An antibody Fv against a deazaflavin-dependent nitroreductase

The starting design was an antibody Fv lying across the helices and an adjoining loop of a deazaflavin-dependent nitroreductase from actinomycetes. Every structure and binding effect described here was computed, and none was measured.

Target: MTDPRLSIRPPEWLKDVNAQIMSDPESSAAVLTVVGRRSGTPRRTPVTLYETEGSRYLVGGFPGADWVRNVRAAETAELSVAGTEERIRLVELDAASAEPILRAWPEVTPDGVAIMRDAGVIPDVTPDSLAAVAGLCPVFRVESA

Starting design: VH: EVQLVESGGGLVQPGGSLRLSCAASGFTIRNYNIHWVRQAPGKGLEWVGLIRTARGKAIYDPKFQDRATISADNSKNTAYLQMNSLRAEDTAVYYCAREFLFYLPYWGQGTLVTVSS VL: DIQMTQSPSSLSASVGDRVTITCRASRDVSIFLNWYQQKPGKAPKVLIYYTDRLYEGVPSRFSGSGSGTDYTLTISSLQPEDFATYYCLQTKNTPLTFGQGTKVEIK

The predicted pose of the binder on its target:
């Protein structure tokens, strides 16, 4: 039985927010660039970068997001943070390894998890609710390529 | 929980300077834009500027650009507003606020600066 | 710079009234129009972001609408705790600019 949340996409209004971020090269947002799996052209998406214990992580809070699908099809991507660009490889974690990163997500981005709740990905913004979507919301470890 | 606390207000003579602090807790300021907003007694809200803490880059309303400096010390988790050449019209409550994706959900309590001859 | 013209500058209303406050931008601000409530001696609190999204914990009697240059905050049934000053803020372009405020008072 396929979980219907696997097709949940970012809200349409996030397109305008993303466009605003892209219009400002001085933005504080981390920006992921990955080749579109169908178009073959670069696709840029602001992402939340979480660094803990010497490792860096990205979370796909909306399982149906294009960047999540594109990352799974791509071998490498580009990550831009504060004007520094890095070629990276994203390694998708299994559910057990993803669980502690998701559990921390409400503390990492309180506003981001509220958007996930409003979209129907999680029922509330508690650490337990985020941990429960391990295996649904992918977690990627960021490695230098 | 996200908190911002302003300090450094008080009485200042015309022509003097102010240096306000915005101490953050519950988050690391390096990852966020921090804004300064002021409000003169009985008046509306007025944006002063922001600091992009990741790069240390500040943006100002042009009316303050030649006498204001907004900075951050990421090791102290604190942002600052320095203003020089103060006038009576600079009397205001000064707030700091943390941005999230082009809106300001978290504000400090404000600190009052009085510029009096 | 984008100018925000907020109206009315003040209004008197009774508990239970429907209240409408408008902001007009001098240029298109897309979704980047936000609404704040401020009570005397307190910092502003965000009510609505991205034109029509209710912030966490804000009562559903508050709503926002608009696009382009014309934006509206509506309180469907005014409550005693809603007597305050309301500000719009555009965040499309720096410098960020507030409307001049609307004071909502008890009739």
């Amino acid at each position: 039985m396929t979980d219907p949340r696997l097709s949940i996409r970012p809200p349409e209004w996030l397109k305008d927010v993303n466009a605003q971020i892209m219009s400002d090269p001085e933005s504080s947002a981390a920006v992921l660039t990955v080749v579109g799996r169908r178009s073959g052209t670069p696709r840029r998406t602001p992402v939340t970068l979480y660094e803990t214990e010497g490792s860096r992580y990205l979370v796909g809070g909306f399982p149906g997001a294009d960047w999540v699908r594109n990352v799974r099809a791509a071998e490498t991507a580009e990550l831009s943070v504060a004007g520094t660009e890095e070629r990276i490889r994203l390694v998708e974690l299994d559910a057990a390894s993803a669980e502690p990163i998701l559990r921390a997500w409400p503390e990492v981005t309180p506003d981001g998890v509220a958007i996930m709740r409003d979209a129907g990905v999680i029922p509330d913004v508690t650490p337990d609710s985020l941990a429960a979507v391990a295996g649904l919301c992918p977690v990627f470890r960021v490695e230098s390529a | 929980e996200v908190q911002l606390v302003e300090s450094g207000g008080g009485l200042v003579q015309p022509g003097g300077s102010l240096r306000l602090s915005c101490a953050a807790s519950g988050f690391t300021i390096r990852n966020y834009n921090i804004h300064w907003v002021r409000q003169a007694p009985g008046k509306g809200l007025e944006w002063v500027g922001l600091i992009r803490t990741a790069r240390g880059k500040a943006i100002y309303d042009p009316k303050f650009q030649d006498r204001a400096t907004i900075s951050a010390d990421n090791s102290k988790n604190t942002a600052y507003l320095q203003m020089n050449s103060l006038r009576a019209e600079d009397t205001a409550v000064y707030y700091c606020a943390r941005e999230f994706l082009f809106y300001l959900p978290y504000w400090g309590q404000g600190t009052l600066v009085t510029v009096s001859s | 710079d984008i100018q925000m013209t907020q109206s009315p500058s003040s209004l008197s209303a009774s508990v239970g009234d429907r209240v409408t406050i408008t902001c007009r931008a001098s240029r298109d601000v897309s979704i980047f129009l936000n609404w704040y409530q401020q009570k005397p001696g307190k910092a502003p609190k965000v009510l609505i972001y991205y034109t029509d999204r209710l912030y966490e914990g804000v009562p559903s009697r508050f709503s926002g609408s608009g696009s382009g240059t014309d934006y509206t905050l509506t309180i469907s049934s005014l409550q005693p705790e809603d007597f305050a000053t309301y500000y719009c803020l555009q965040t499309k372009n720096t410098p960020l600019t507030f409307g001049q405020g609307t004071k909502v008072e008890i009739k």

Numbering runs sequentially along each chain. Binder residues are labelled heavy or light, and all others belong to the target.

On the target's loop, heavy Arg52 formed a salt bridge with Asp24, heavy Arg55 hydrogen-bonded to the backbone of Pro25, and heavy Asn33 bonded to Ser28. The helical face from Trp13 to Ile21 was covered by heavy Leu101 and Phe102 and light Ile31, Phe32, Tyr50 and Arg53, with light Lys92 bonding to Gln20. Heavy Arg98, Phe100 and Tyr106 gathered around Asp111, and light Glu56 paired with Arg117. At each step a script made swaps in the incumbent, the best design up to that point.

Step 1. Heavy Phe102→Tyr and heavy Pro105→Thr, both in CDR-H3, left the ranking essentially unchanged, and the starting design remained the incumbent. The tyrosine stayed against Gln20 and Ile21, lost touch with Val17 and gained a hydrogen bond to Asp24, so a polar gain may have offset a nonpolar loss. Heavy Thr105 only grazed Asp111, as the proline had.

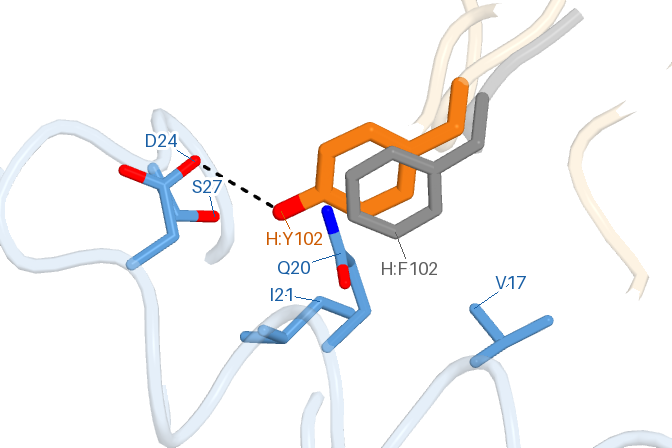
Heavy Phe102→Tyr beside target Val17, Gln20, Ile21, Asp24 and Ser27, with the old side chain gray, the new one orange and the target's residues blue. Each close-up shows one of several predicted models, with close polar atoms joined by dashes; the text follows the consensus of the predictions, so the two can differ.

Step 2. With heavy Arg55→Phe in CDR-H2 and light Phe32→Leu in CDR-L1, the design ranked far lower and was dropped. It could not be placed reliably on the target, so only the old contacts can be read. The arginine had bonded to the Pro25 backbone, which phenylalanine's side chain cannot do, and the light-chain ring had covered Asp16, Val17 and Gln20 with more surface than leucine offers. Either loss could have been responsible.

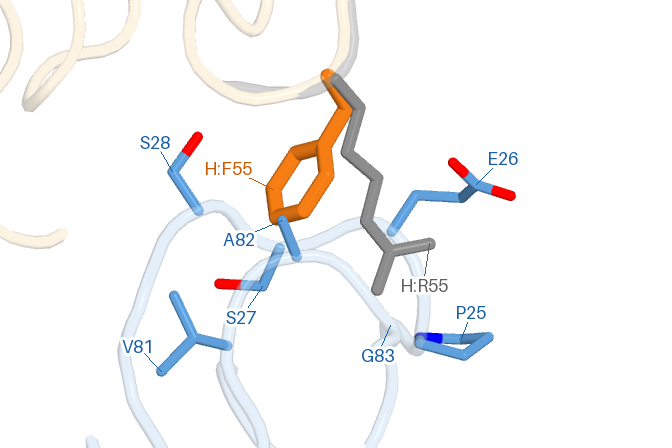
Heavy Arg55→Phe, laid onto the earlier design's pose, near target Pro25 to Ser28 and Val81 to Gly83.

Step 3. Heavy Asn33→Leu in CDR-H1, together with light Ile31→Met and light Phe32→Lys in CDR-L1, was predicted to destabilize the complex severely, and none was kept. Again no dependable pose emerged. Leucine could not have supplied the asparagine's hydrogen bond to Ser28. The two light residues had rested on the helix around Asp16, where flexible side chains, one of them charged, were probably poor substitutes for a branched residue and a flat ring.

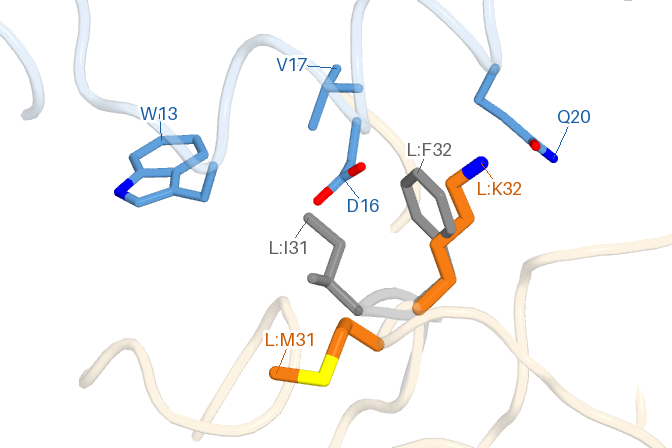
Light Phe32→Lys and Ile31→Met, laid onto the earlier design's pose, with target Trp13, Asp16, Val17 and Gln20.

Step 4. Heavy Lys57→Arg in CDR-H2, light Ser30→Pro in CDR-L1 and light Lys92→Arg in CDR-L3 ranked about level with the incumbent, which stayed. Heavy Arg57 turned a glancing contact with Glu26 into a salt bridge, light Pro30 lost the serine's faint touch on Asp16, and light Arg92 bonded to Gln20 just as lysine had. An extra ion pair brought no net benefit here, perhaps because water competes well for charges at an interface's edge.

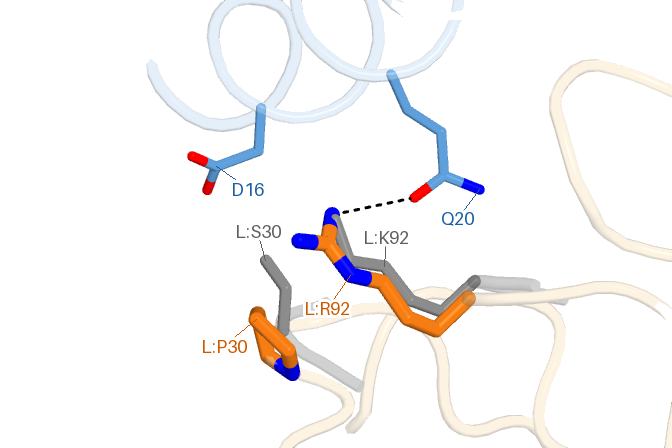
Light Lys92→Arg and Ser30→Pro with target Asp16 and Gln20.

Step 5. The CDR-H3 swaps heavy Phe100→Val and heavy Tyr103→Ala made no appreciable difference to predicted stability and were not adopted. Valine still lay against Asp111, while alanine gave up a contact with it that had been marginal anyway. Neither aromatic ring seemed essential in this design.

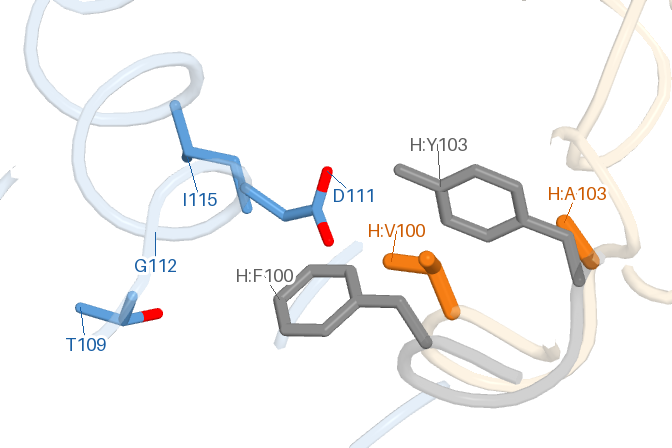
Heavy Phe100→Val and Tyr103→Ala near target Thr109, Asp111, Gly112 and Ile115.

Step 6. Heavy Arg52→Lys and heavy Ala54→Asn in CDR-H2, with heavy Leu101→Pro in CDR-H3, were predicted to stabilize the complex greatly, and this design became the incumbent. The lysine kept the Asp24 salt bridge and bonded to the backbone of Glu26. Where alanine had hardly reached the target, asparagine settled against Ser28 and bonded to its backbone. The proline met Ile21, whereas leucine had met Val17, and the unchanged heavy Arg55 gained a bond to the Ser27 backbone. A loop leaves main-chain polar groups free for partners, so satisfying them is a plausible source of the gain, though no swap was tested alone.

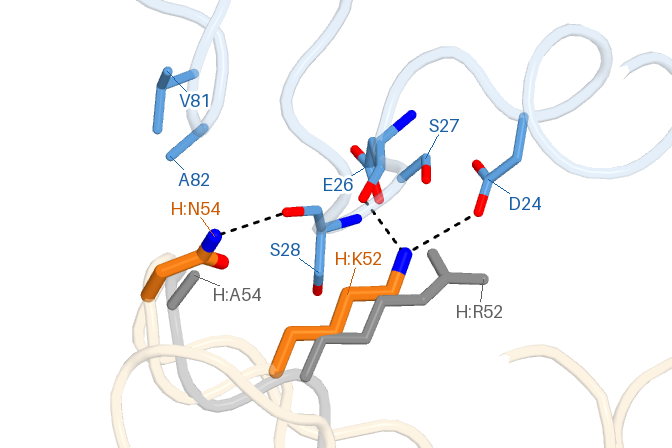
Heavy Arg52→Lys and Ala54→Asn with target Asp24, Glu26, Ser27, Ser28, Val81 and Ala82.

Step 7. A variant carrying heavy Thr28→Lys, Arg30→Lys and Asn33→Asp, all in CDR-H1, ranked higher and took over as the incumbent. Heavy Lys28 made no lasting contact, and heavy Lys30 just brushed Glu51. The aspartate preserved the bond to Ser28, and a carboxylate is a good acceptor for a serine hydroxyl. Elsewhere heavy Tyr103 gained a bond to Asp111, but heavy Arg98 lost its salt bridge there, heavy Lys52 its Glu26 backbone bond and heavy Pro101 its contact with Ile21. This mixed balance does not clearly explain the improvement.

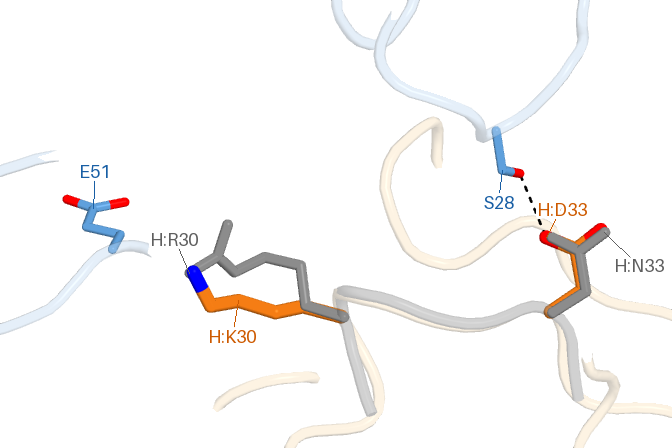
Heavy Asn33→Asp and Arg30→Lys with target Ser28 and Glu51.

Step 8. Heavy Asn54→Gln and heavy Arg55→Leu in CDR-H2, combined with light Lys92→Arg, ranked much lower and were discarded. In the incumbent, heavy Arg55 bonded to the backbone of Pro25, Glu26 and Ser27, whereas leucine merely leaned on Ser28. The longer glutamine bonded to Ser28 but no longer to its backbone. Light Arg53 also lost a salt bridge to Asp118 and heavy Tyr103 its bond to Asp111, although heavy Arg98 regained its pairing there. Since the light swap kept its backbone bond to Gln20 and had seemed harmless in step 4, the weakened hold on the loop was the likelier cause.

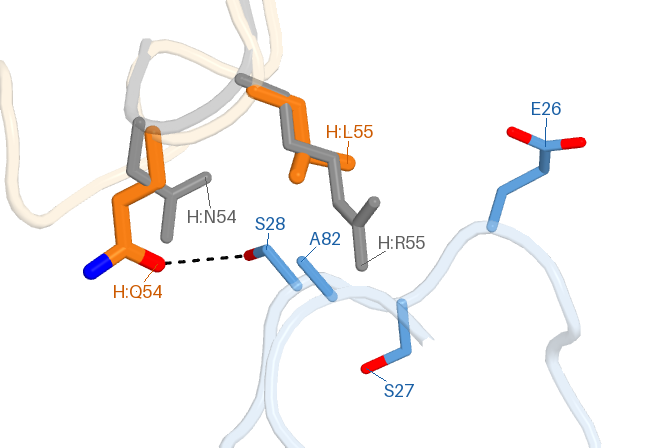
Heavy Arg55→Leu and Asn54→Gln, with the old binder laid onto the new pose, beside target Glu26, Ser27, Ser28 and Ala82.

Step 9. A large destabilization was predicted for heavy Lys52→Arg, heavy Phe102→Leu and, in CDR-L2, light Arg53→Leu, so the incumbent stood. The restored arginine kept the Asp24 salt bridge and added contacts with Glu26, which made it an unlikely culprit. Heavy Leu102 reached only Gln20, where the ring had also spanned Val17 and Ile21. Light Leu53 still touched Trp13 but had no charge to pair with Asp118. Those two losses probably outweighed the return of heavy Pro101 to Ile21.

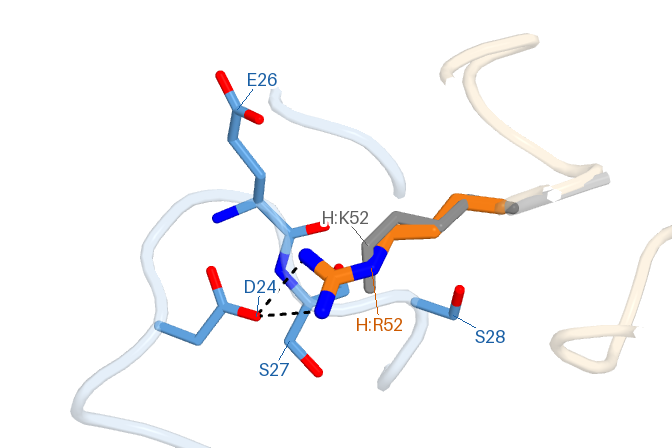
Heavy Lys52→Arg with target Asp24, Glu26, Ser27 and Ser28.

Step 10. Heavy Ile29→Leu in CDR-H1 and heavy Thr53→Val in CDR-H2 were predicted to stabilize the complex, and both were carried forward in a new incumbent. Neither position held a contact with the target before or after, and the only visible gain was heavy Pro101 meeting Ile21 again. The swaps may have adjusted how the binder's loops were supported, but the contacts do not establish that.

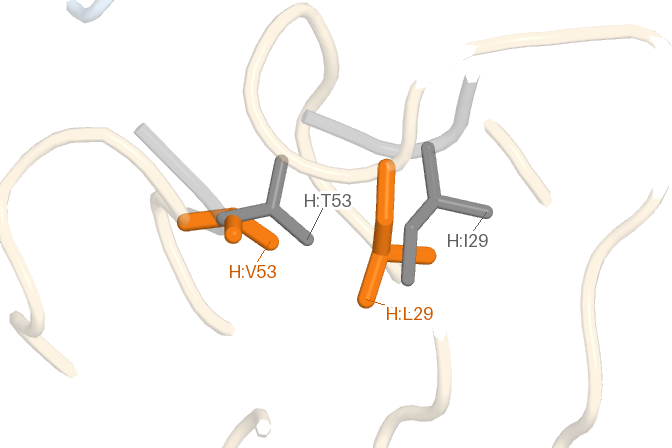
Heavy Ile29→Leu and Thr53→Val, with no target residue close enough to be drawn.

Step 11. Heavy Phe102→Gln, along with light Tyr50→Trp and light Tyr55→His in CDR-L2, lowered the ranking and was not retained. The polar glutamine only skimmed the target, giving up the ring's seat on Val17, Gln20 and Ile21. The tryptophan kept Val17 but exchanged Trp13 for Ile21, and the histidine bonded to Asp111, which tyrosine had scarcely met. The whole Fv shifted, gaining contacts with Glu51 and Glu107 while heavy Asp33, Lys52 and Asn54 lost their bonds to the loop. The new contacts apparently did not repay those losses.

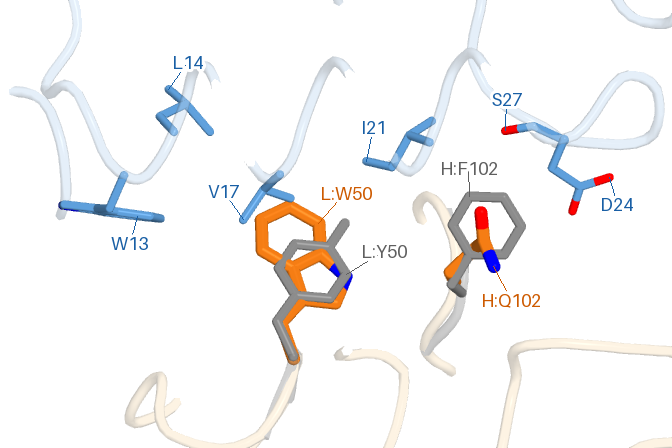
Heavy Phe102→Gln and light Tyr50→Trp, with the old binder laid onto the new pose, near target Trp13, Leu14, Val17, Ile21, Asp24 and Ser27.

Step 12. The combination of heavy Asp33→Gly, heavy Pro105→Arg and light Phe32→Leu ranked far below the incumbent and was set aside. Its placement was too uncertain to interpret. Glycine had no side chain to offer Ser28, arginine added bulk and charge where proline had only grazed Asp111, and leucine removed the ring from Val17 and Gln20. The recurrence of light Phe32→Leu from step 2 cast suspicion on that swap without isolating it.

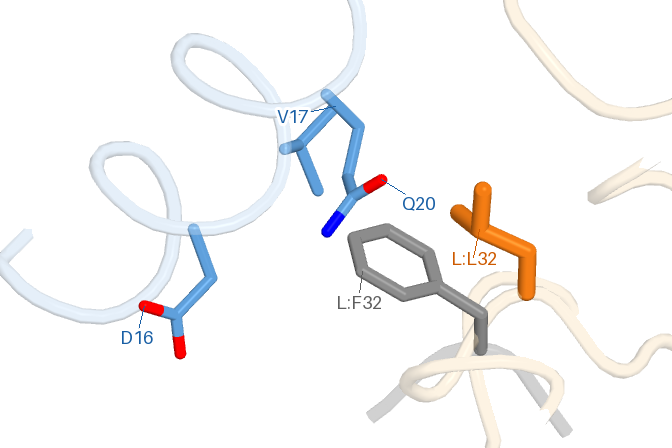
Light Phe32→Leu with target Asp16, Val17 and Gln20.

Step 13. Heavy Asn54→Met, heavy Arg55→Ser and heavy Phe100→His were predicted to destabilize the complex, leaving the incumbent in place. Methionine lay against Val81 and Ala82 but lost the Ser28 backbone bond. Serine, much shorter than arginine, made no bonds to the loop and hardly reached Ala82. The histidine added a hydrogen bond to Asp111, seemingly too little to make up for releasing the loop.

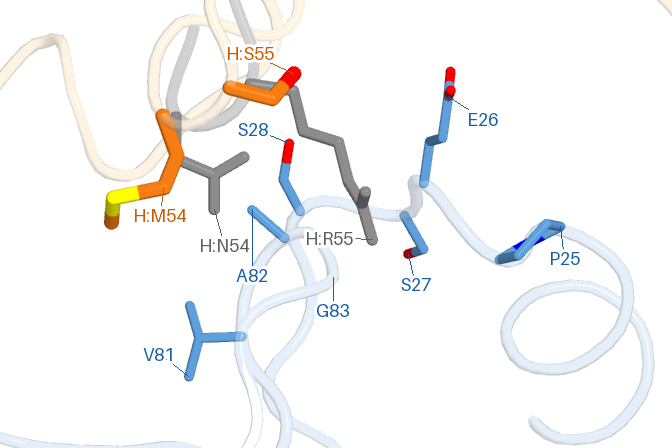
Heavy Arg55→Ser and Asn54→Met near target Pro25 to Ser28 and Val81 to Gly83.

Step 14. With light Phe32→Ile, Tyr50→Leu and Arg53→Phe, the ranking fell steeply, and the variant was rejected. No trustworthy model of the complex resulted. The original residues had together covered Trp13, Val17 and Gln20, and the arginine had also paired with Asp118. The replacements were all hydrophobic, which suggested that this face needed shape and charge matched as well as nonpolar surface.

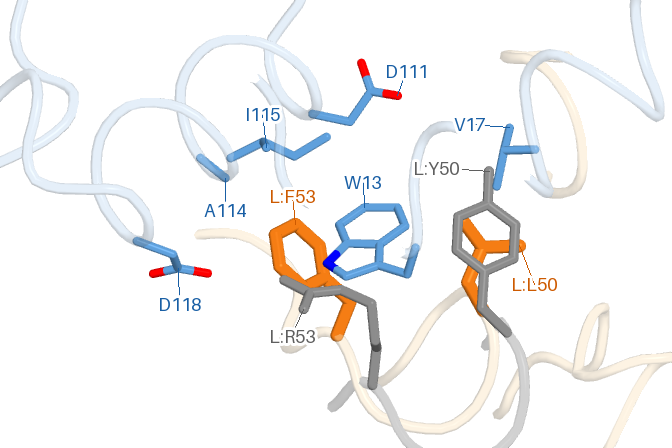
Light Arg53→Phe and Tyr50→Leu with target Trp13, Val17, Asp111, Ala114, Ile115 and Asp118.

Step 15. Heavy Lys52→Tyr, Asn54→Gln and Arg55→Leu, all in CDR-H2, were predicted to be strongly destabilizing and went no further. The Fv found no well-defined position. The last two swaps had still allowed one in step 8, so losing the positive charge opposite Asp24 may have compounded the loss of the backbone bonds, although the designs also differed elsewhere.

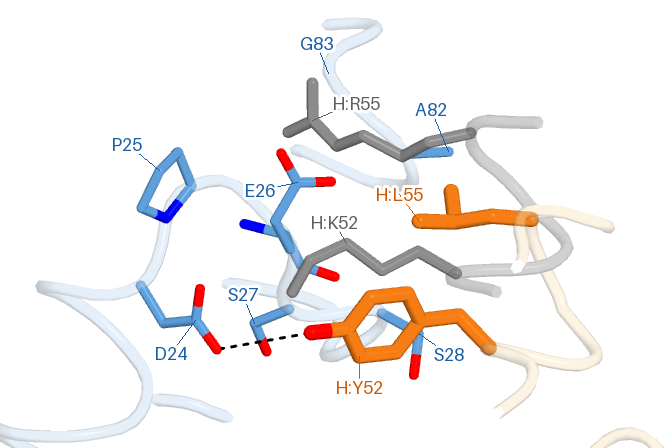
Heavy Arg55→Leu and Lys52→Tyr, laid beside target Asp24 to Ser28, Ala82 and Gly83.

Step 16. Heavy Arg55→Ile with light Tyr55→His ranked far lower, and the incumbent held. Isoleucine sat against Ser28 and Ala82 but could not donate the arginine's bonds to the backbone from Pro25 to Ser27. Heavy Lys52 also lost its Asp24 salt bridge, despite new contacts nearby with Ser28. The histidine made no lasting contact this time, but the tyrosine had made little, so the heavy swap was the more probable cause.

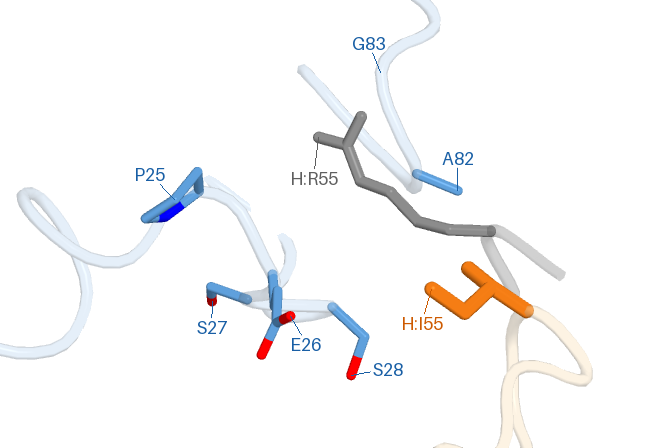
Heavy Arg55→Ile near target Pro25 to Ser28, Ala82 and Gly83.

The best design overall was the incumbent from step 10, which ranked far higher than the start and had a confidently predicted interface. It carried heavy Thr28→Lys, Ile29→Leu, Arg30→Lys, Asn33→Asp, Arg52→Lys, Thr53→Val, Ala54→Asn and Leu101→Pro, with the light chain unchanged.

Final design: VH: EVQLVESGGGLVQPGGSLRLSCAASGFKLKNYDIHWVRQAPGKGLEWVGLIKVNRGKAIYDPKFQDRATISADNSKNTAYLQMNSLRAEDTAVYYCAREFPFYLPYWGQGTLVTVSS VL: DIQMTQSPSSLSASVGDRVTITCRASRDVSIFLNWYQQKPGKAPKVLIYYTDRLYEGVPSRFSGSGSGTDYTLTISSLQPEDFATYYCLQTKNTPLTFGQGTKVEIK

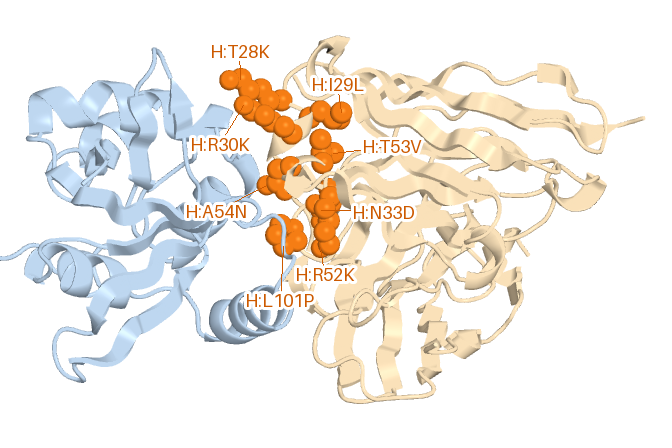
The whole final complex, with the target pale blue, the binder pale orange and the side chains that differ from the start as orange spheres.

On the loop from Asp24 to Ser28, the predictions favored polar side chains of the right reach: arginine at heavy 55 for the backbone, asparagine at heavy 54 and an acceptor such as aspartate at heavy 33 for Ser28, and a positive charge at heavy 52 for Asp24. Heavy Lys57 completed this patch by pairing with Glu26. On the helix from Trp13 to Ile21, they favored aromatic rings at heavy 102, light 32 and light 50, flanked by heavy Pro101, light Ile31 and light Lys92. The best design also kept light Arg53 opposite Asp118 and light Glu56 opposite Arg117, while heavy 100, beside Asp111, appeared more forgiving.

The predictions argued against hydrophobic or short replacements for heavy Arg55, and against trading the rings at light 32 and heavy 102 for aliphatic or polar chains. Every design that did so ranked lower, though always with other swaps present. New polar contacts at the edges did not make up for a weaker predicted hold on the loop or the helix.